# Reshaping an antibody against a MoaD/ThiS family protein

The target, a MoaD/ThiS family protein (possibly one domain of it) from a Candidatus Bathyarchaeota archaeon: MSVTVKFVGSLRNLTGRGRITLKVDGEKALKEIIDMIIKDFPKTNVLLDPELKNPKPNTLIIVNEKEISVLNGLETIIKDGDEIVFVPVSHGG

The starting antibody Fv: VH: EVQLVQSGAEVKKPGSSVKVSCKASGGSFKNASISWVRQAPGQGLEWMGGYIPVFRTTNYAQKFQGRVTITADESTSTAYMELSSLRSEDTAVYYCARTELIKNGNIYVESYENTYWGQGTLVTVSS VL: DIQMTQSPSSLSASVGDRVTITCRASQSIYDELNWYQQKPGKAPKLLIYDADFLKSGVPSRFSGSGSGTDFTLTISSLQPEDFATYYCQQHYYYTYTFGQGTKLEIK

Predicted structure:
């Protein structure tokens, strides 16, 4: 399956790209997708609190246009064709 | 280093079809995003559709849905665009474009630094 | 499909001028926008990708800015070789829609 992941604004520096696409075998929890990203782009480890495995307070995670707090948080199941967007909270133009 | 060479100009009658080829040399379409873009005389660029072979994903612009077919032959590094039911307003230069996908494990990233365009193919539709 | 609206559709300027071209998306594309230059009889040439990244080999007088729905291409000091048509292109969705173009002519 394929999953699209996007990094908005200054978060693009974590991967050097605004958009990456993952080829994934089967459905995964969002936390597992993030772990896969960190393995290949270590700078993205700032997306999770190292001590608690939570997103930093100044970063939003959106799955298919819904912020994860209204879903299942990091346990949100990611399916084929899903889109994950990392957005800085204090955005500068 | 990657060059895209398109098939030659064609003159077509209304109601017929055209199939334009785009051959990559110095690279392939295996890890690539392929786009077809046309430009009518004196008009702007118009994206027609695209194909990503590694994901077998095809997307067409709504305007061309049902008339356009985009395919690729990975063994010959050649992409194709077929446009059916031709009309005079389909007279245009047709471009193929290739953007490299960089693979890192299971992650694919479009590298716009490595985007190449074909020379264009003029298709003239006249009676 | 996402609509991309460029402004102005054409503009005349002199060598040395600062030129600004805008592009508006019909819905948020975050920063997933490219800028292209096209000269008559030639394929388009990528200038800026992902709103503000300058492609290798493109002169530093070109810059891009914006996010969400509103984007700007700026040429800080126009050169004779910059007379061309400029297009924005969104790539947030895999439909890759272009703006209608902005023709930049010598005054």
């Amino acid at each position: 399956m394929s999953v699209t992941v996007k990094f908005v604004g200054s978060l693009r520096n974590l991967t050097g790209r605004g958009r990456i696409t993952l080829k994934v075998d089967g459905e995964k929890a969002l936390k597992e997708i993030i772990d896969m990203i960190i393995k290949d782009f270590p700078k993205t480890n700032v997306l999770l609190d190292p001590e608690l495995k939570n997103p930093k307070p100044n970063t939003l995670i959106i799955v298919n246009e819904k912020e994860i707090s209204v879903l299942n948080g990091l346990e949100t199941i990611i399916k084929d064709g899903d889109e994950i967007v990392f957005v800085p909270v204090s955005h500068g133009g | 280093e990657v060059q895209l060479v398109q098939s030659g100009a064609e003159v077509k009658k209304p109601g017929s079809s055209v199939k334009v080829s785009c051959k990559a040399s110095g690279g392939s379409f295996k890890n690539a995003s392929i786009s077809w873009v046309r430009q009518a005389p004196g008009q702007g660029l118009e994206w027609m559709g695209g194909y990503i072979p590694v994901f077998r994903t095809t997307n067409y612009a709504q305007k061309f849905q049902g008339r356009v077919t985009i395919t690729a032959d990975e063994s010959t590094s050649t992409a194709y665009m077929e446009l059916s039911s031709l009309r005079s307003e389909d007279t245009a230069v047709y471009y193929c474009a290739r953007t490299e996908l960089i693979k890192n494990g299971n992650i694919y990233v479009e590298s716009y630094e490595n985007t190449y365009w074909g020379q264009g193919t003029l298709v003239t539709v006249s009676s | 499909d996402i609509q991309m609206t460029q402004s102005p559709s054409s503009l005349s300027a002199s060598v040395g001028d600062r030129v600004t071209i805008t592009c508006r998306a019909s819905q948020s594309i975050y920063d997933e926008l490219n800028w292209y230059q096209q000269k008559p009889g030639k394929a388009p040439k990528l200038l800026i990708y992902d709103a503000d990244f300058l492609k290798s080999g493109v002169p530093s007088r070109f810059s891009g800015s914006g996010s969400g729905t509103d984007f700007t291409l700026t040429i800080s000091s126009l050169q004779p070789e910059d007379f061309a048509t400029y297009y924005c292109q969104q790539h947030y969705y895999y439909t890759y829609t272009f703006g209608q173009g902005t023709k930049l002519e010598i005054k």

The site centred on a target strand running from Arg19 to Lys23. Nearby lay the basic Lys6, Arg12 and Arg17, and a hydrophobic patch of Ile20, Leu22, Ile37 and Phe41.

Antibody residues carry HC or LC for heavy or light chain, and unlabelled residues are the target's. Numbering is sequential along each chain. The structures and the effect of every swap were inferred by computer prediction rather than measured. Each trial started from the best design so far, the parent sequence.

## The first and second light-chain loops

Trial 1, LC Y30R+D50G, was predicted to be severely damaging. LC Tyr30 had rested against Val8 and Val85, while LC Asp50 had formed a salt bridge with Arg17. The variant could not be placed reliably, so its contacts were unknown. Adding a positive charge and removing a negative one plausibly suited this basic surface poorly.

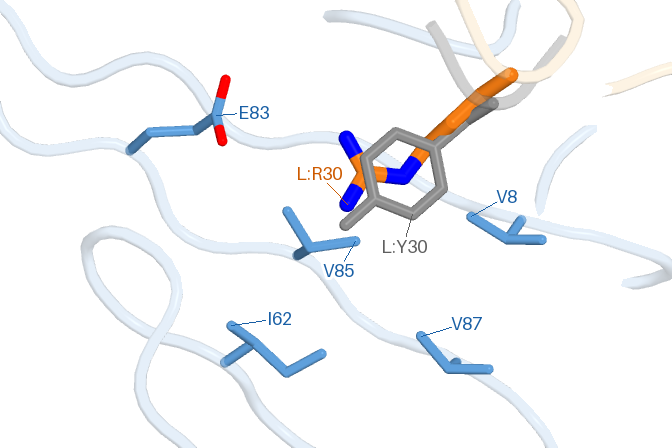
LC Y30R beside target Val8 and Val85, with the old side chain gray, the new one orange and target residues blue. These views use one predicted model apiece and draw its polar contacts as dashes; the text follows the consensus of the predictions, so the two can differ.

With LC E32L+D50L in trial 2, predicted binding was weaker. LC Glu32 had only grazed Arg19, but the swap at LC 50 again removed the partner of Arg17. No dependable structure emerged, leaving the loss of acidic side chains as a likely explanation.

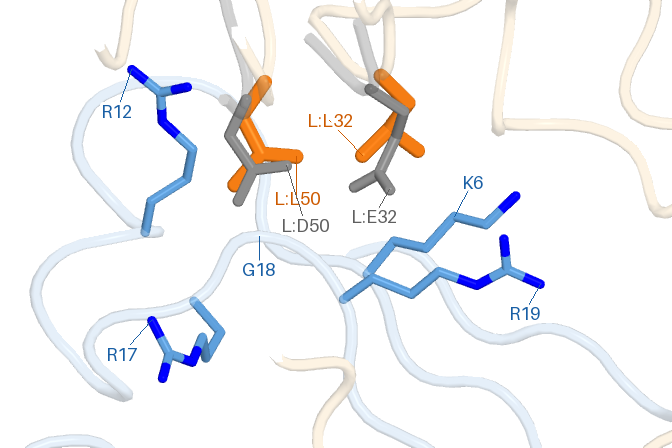
LC E32L+D50L near target Lys6, Arg12, Arg17 and Arg19.

## The margins of the site

Trial 3 made HC N104R, and predicted affinity increased. In CDR-H3, HC Asn104 had hydrogen-bonded to the backbone of Asp40. Arginine kept that bond and also lay against Asp40 and Phe41, suggesting that its longer side chain covered more of the target. The swap entered the parent sequence.

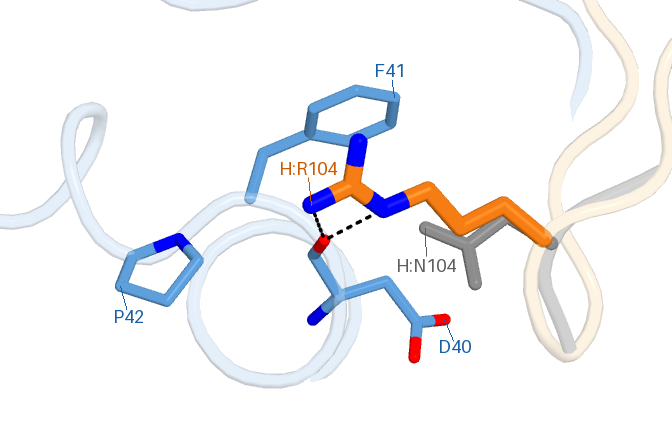
HC N104R with target Asp40, Phe41 and Pro42.

LC Y30L, in trial 4, was predicted to be advantageous and was kept. The CDR-L1 tyrosine had touched Val8 and Val85, whereas leucine settled against Lys6 and Val8. A compact hydrophobic group may have fitted better beside the valine and the lysine's hydrocarbon stem.

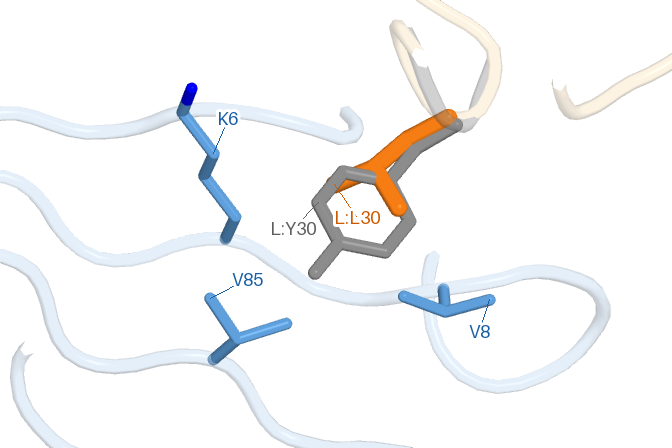
LC Y30L with target Lys6, Val8 and Val85.

Trial 5 combined LC H91T+Y92D in CDR-L3, and predicted binding was stronger. LC Thr91 preserved a hydrogen bond from its backbone to Arg19. LC Asp92 gave up the tyrosine's contacts with Lys6 and only brushed Lys6 and Arg19. Elsewhere, HC Val109 reached Phe41 and LC Asp50 gained contacts with Arg17 and Gly18, while LC Tyr94 let go of Arg19 and Thr21.

Extra negative charge or a subtle reseating could have helped, though neither swap was tested alone. Both were carried forward.

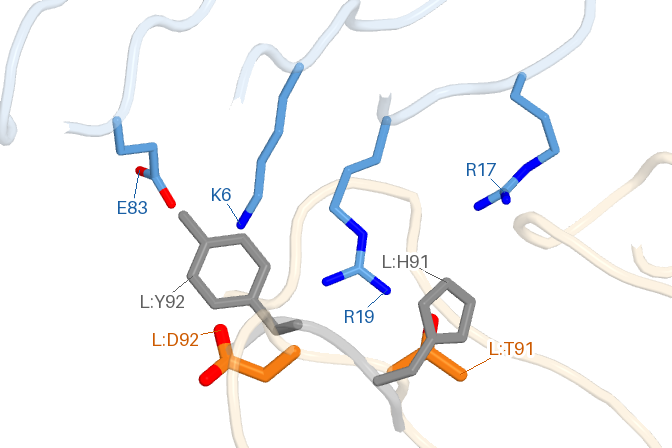
LC H91T+Y92D near target Lys6, Arg19 and Glu83.

## CDR-H3 and the surroundings of Arg17

In trial 6, HC I107L+Y112R, predicted affinity decreased sharply. HC Leu107 touched the same hydrophobic patch as the isoleucine had. HC Tyr112 had leaned on Arg17, but its replacement put a positive charge near Arg19, and LC Tyr49 and LC Asp50 lost their packing against Arg17. Repulsion was the more visible problem, although a poorer fit of leucine could not be excluded.

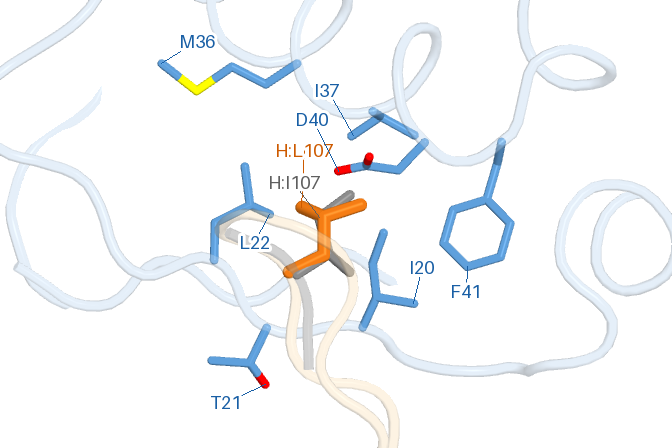
HC I107L among target Ile20, Leu22, Ile37 and Phe41.

Trial 7 paired HC R104K + LC Y49L and gave much weaker predicted binding. The lysine still met Phe41 and engaged Asp40, so its contacts showed no obvious defect. In the framework, LC Leu49 scarcely reached Arg17, which the tyrosine had covered, and the salt bridge from LC Glu32 to Lys6 disappeared. Looser light-chain packing may have contributed.

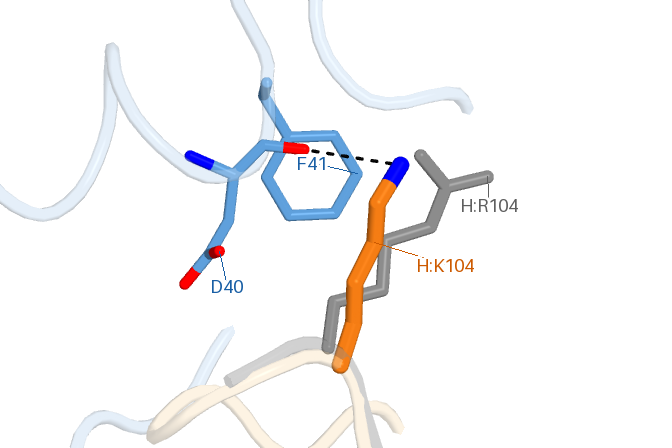
HC R104K beside target Asp40 and Phe41.

Trial 8 tested LC D50Y alone, and the swap was predicted to be highly damaging. LC Asp50 had combined its salt bridge to Arg17 with hydrogen bonds to Arg12 and the Gly18 backbone. Tyrosine retained only packing against Arg17, which also lost contact with HC Glu110 and HC Tyr112. A small acid seemed to organize this region, consistent with the earlier glycine and leucine variants.

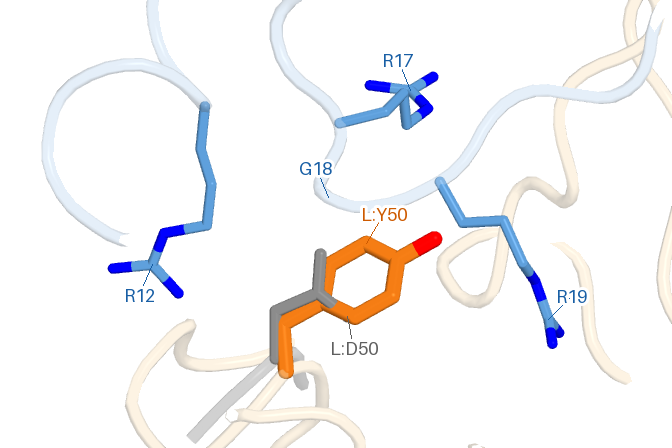
LC D50Y with target Arg12, Arg17, Gly18 and Arg19.

For HC Y108W + LC Y49V in trial 9, predicted affinity decreased steeply. HC Trp108 maintained the backbone pairing with Thr21 but lost the tyrosine's contact with Lys23. LC Val49 made no lasting contact with the target. Either loss could have mattered, though this trial shared with trial 7 the removal of an aromatic ring beside Arg17.

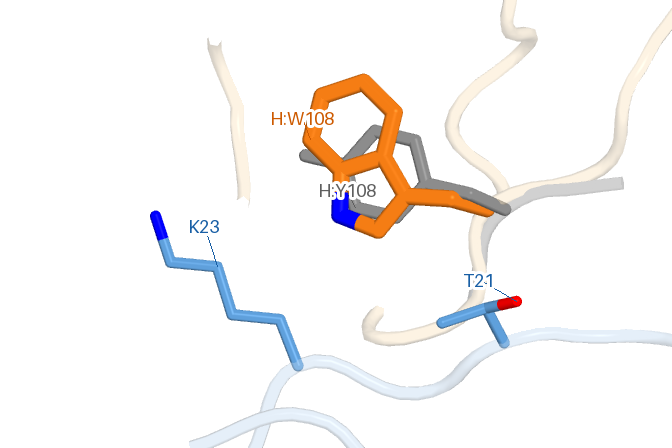
HC Y108W alongside target Thr21 and Lys23.

## Arg12 and the target's strands

Trial 10 introduced LC D52E in CDR-L2, and predicted binding was far weaker. Glutamate kept the aspartate's salt bridge to Arg12 and added packing against it, so the contacts did not explain the result. Matching the charge was evidently not enough.

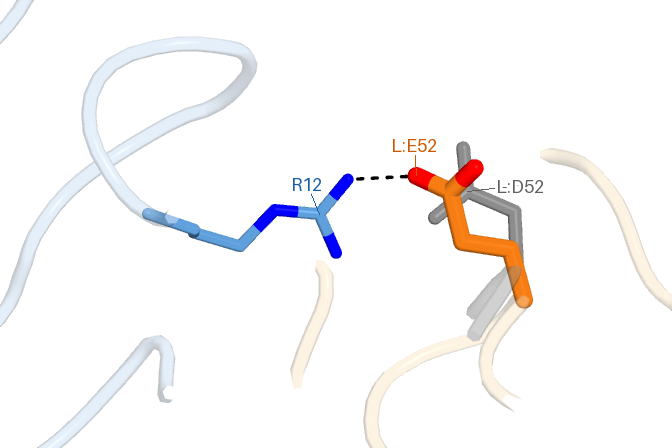
LC D52E facing target Arg12.

HC F55D, in trial 11, was predicted to be very damaging. The CDR-H2 phenylalanine had spread across Ser2, Thr21 and Lys23. Aspartate instead made a hydrogen bond to Ser2 and a salt bridge to Lys23. Polar contacts must compete with water, and these probably could not repay the loss of the ring's broad packing.

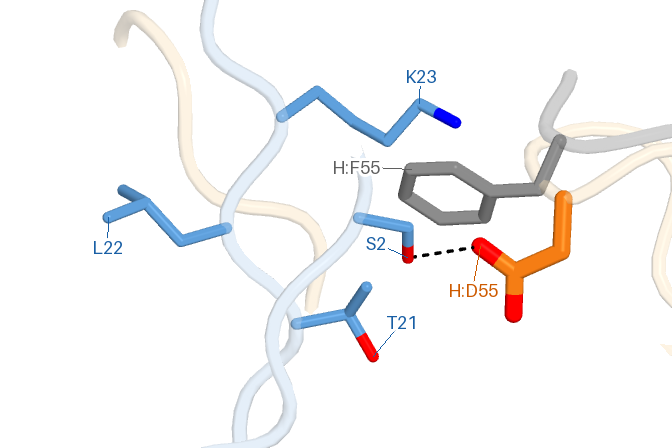
HC F55D with target Ser2, Thr21 and Lys23.

Trial 12, HC G105A + LC Y93S, was predicted to be tolerated, with essentially no change. Before and after, HC 105 only skimmed Asp40 and LC 93 only skimmed Arg19. LC Tyr94 regained its contacts while others, including the bond from LC Tyr96 to Arg19, dropped away, perhaps balancing out. The parent sequence stayed as it was.

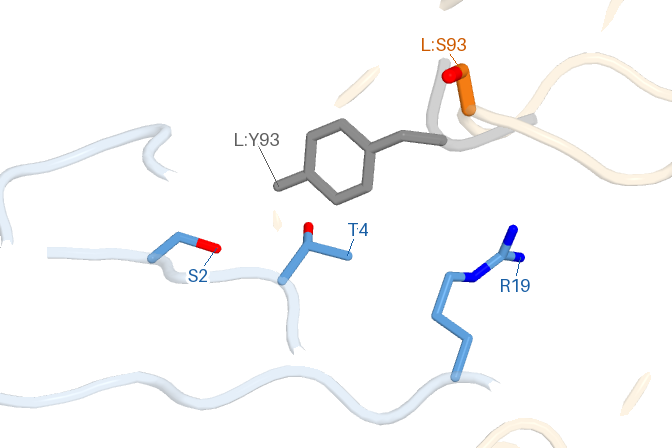
LC Y93S near target Ser2, Thr4 and Arg19.

Trial 13 applied LC L30K+D92Y, and predicted affinity decreased greatly. LC Leu30 had sat against Lys6 and Val8, with LC Asp92 just within reach of Lys6 and Arg19. The variant's position on the target was too uncertain to interpret. As in trial 1, a base at LC 30 came with the loss of an acid, which may have disfavored approach to Lys6.

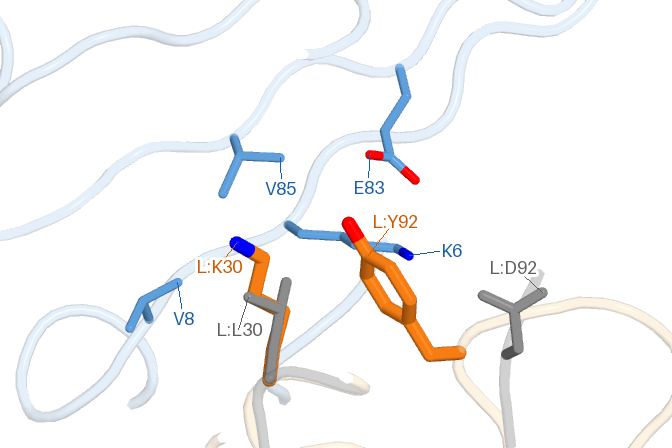
LC L30K+D92Y laid onto the parent sequence's pose, near target Lys6, Val8, Glu83 and Val85.

## Between Arg17, Arg19 and Lys6

With HC T58L+Y112F in trial 14, predicted binding was stronger, and both swaps were kept. Neither threonine nor leucine at HC 58 held a steady contact with the target, and HC Phe112 lay against Arg17 as the tyrosine had. The hydroxyl appeared dispensable, but the contacts did not reveal which swap helped or why.

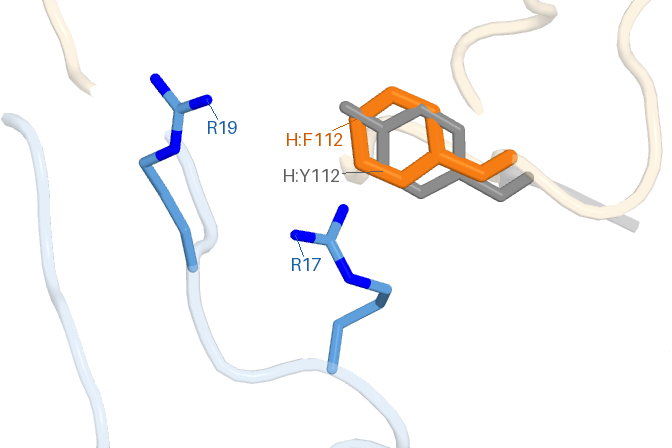
HC Y112F beside target Arg17 and Arg19.

Trial 15, HC F112Q + LC E32S, was predicted to be strongly damaging. HC Phe112 had covered Arg17, and LC Glu32 had by now formed salt bridges with Lys6 and Arg19. Neither replacement stayed in touch with the target. Arg17 also lost packing from LC Tyr49 and LC Asp50, and its new salt bridge with HC Glu113 apparently could not compensate.

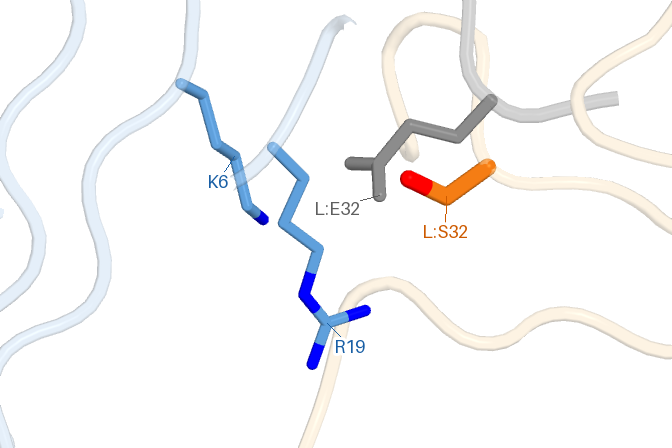
LC E32S with target Lys6 and Arg19.

## What this target wants from a binder

The best design came from trial 14 and carried HC T58L+N104R+Y112F and LC Y30L+H91T+Y92D. Its predicted binding was far stronger than that of the starting antibody, and its interface was modelled with confidence.

Its sequence: VH: EVQLVQSGAEVKKPGSSVKVSCKASGGSFKNASISWVRQAPGQGLEWMGGYIPVFRTLNYAQKFQGRVTITADESTSTAYMELSSLRSEDTAVYYCARTELIKRGNIYVESFENTYWGQGTLVTVSS VL: DIQMTQSPSSLSASVGDRVTITCRASQSILDELNWYQQKPGKAPKLLIYDADFLKSGVPSRFSGSGSGTDFTLTISSLQPEDFATYYCQQTDYYTYTFGQGTKLEIK

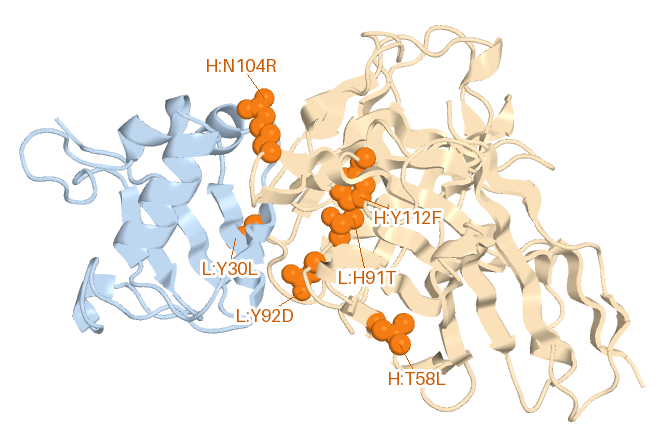
The whole final complex, with the target pale blue, the antibody pale orange and side chains that differ from the start as orange spheres.

The predictions favored an acidic light chain facing the target's basic residues. LC Asp31 and LC Asp52 met Arg12, LC Asp50 met Arg17, LC Glu32 met Lys6 and Arg19, and LC Asp92 ultimately paired with Lys6. Single swaps supported aspartate most directly at LC 50 and LC 52. Aromatic rings at LC 49 and HC 112 also seemed preferred around Arg17, though that evidence came from paired swaps.

Along the strand, the favored design paired the backbones of HC Asn106 and HC Tyr108 with Lys23 and Thr21, while HC Ile107 and HC Val109 covered the hydrophobic patch. At the margins, the predictions preferred phenylalanine at HC 55, arginine at HC 104 and leucine at LC 30.

They argued against stripping acids from the light chain, lengthening LC Asp52, or trading the HC Phe55 ring for a salt bridge. Positive charge at LC 30 or HC 112 also looked best avoided, although it was only ever tried alongside another swap.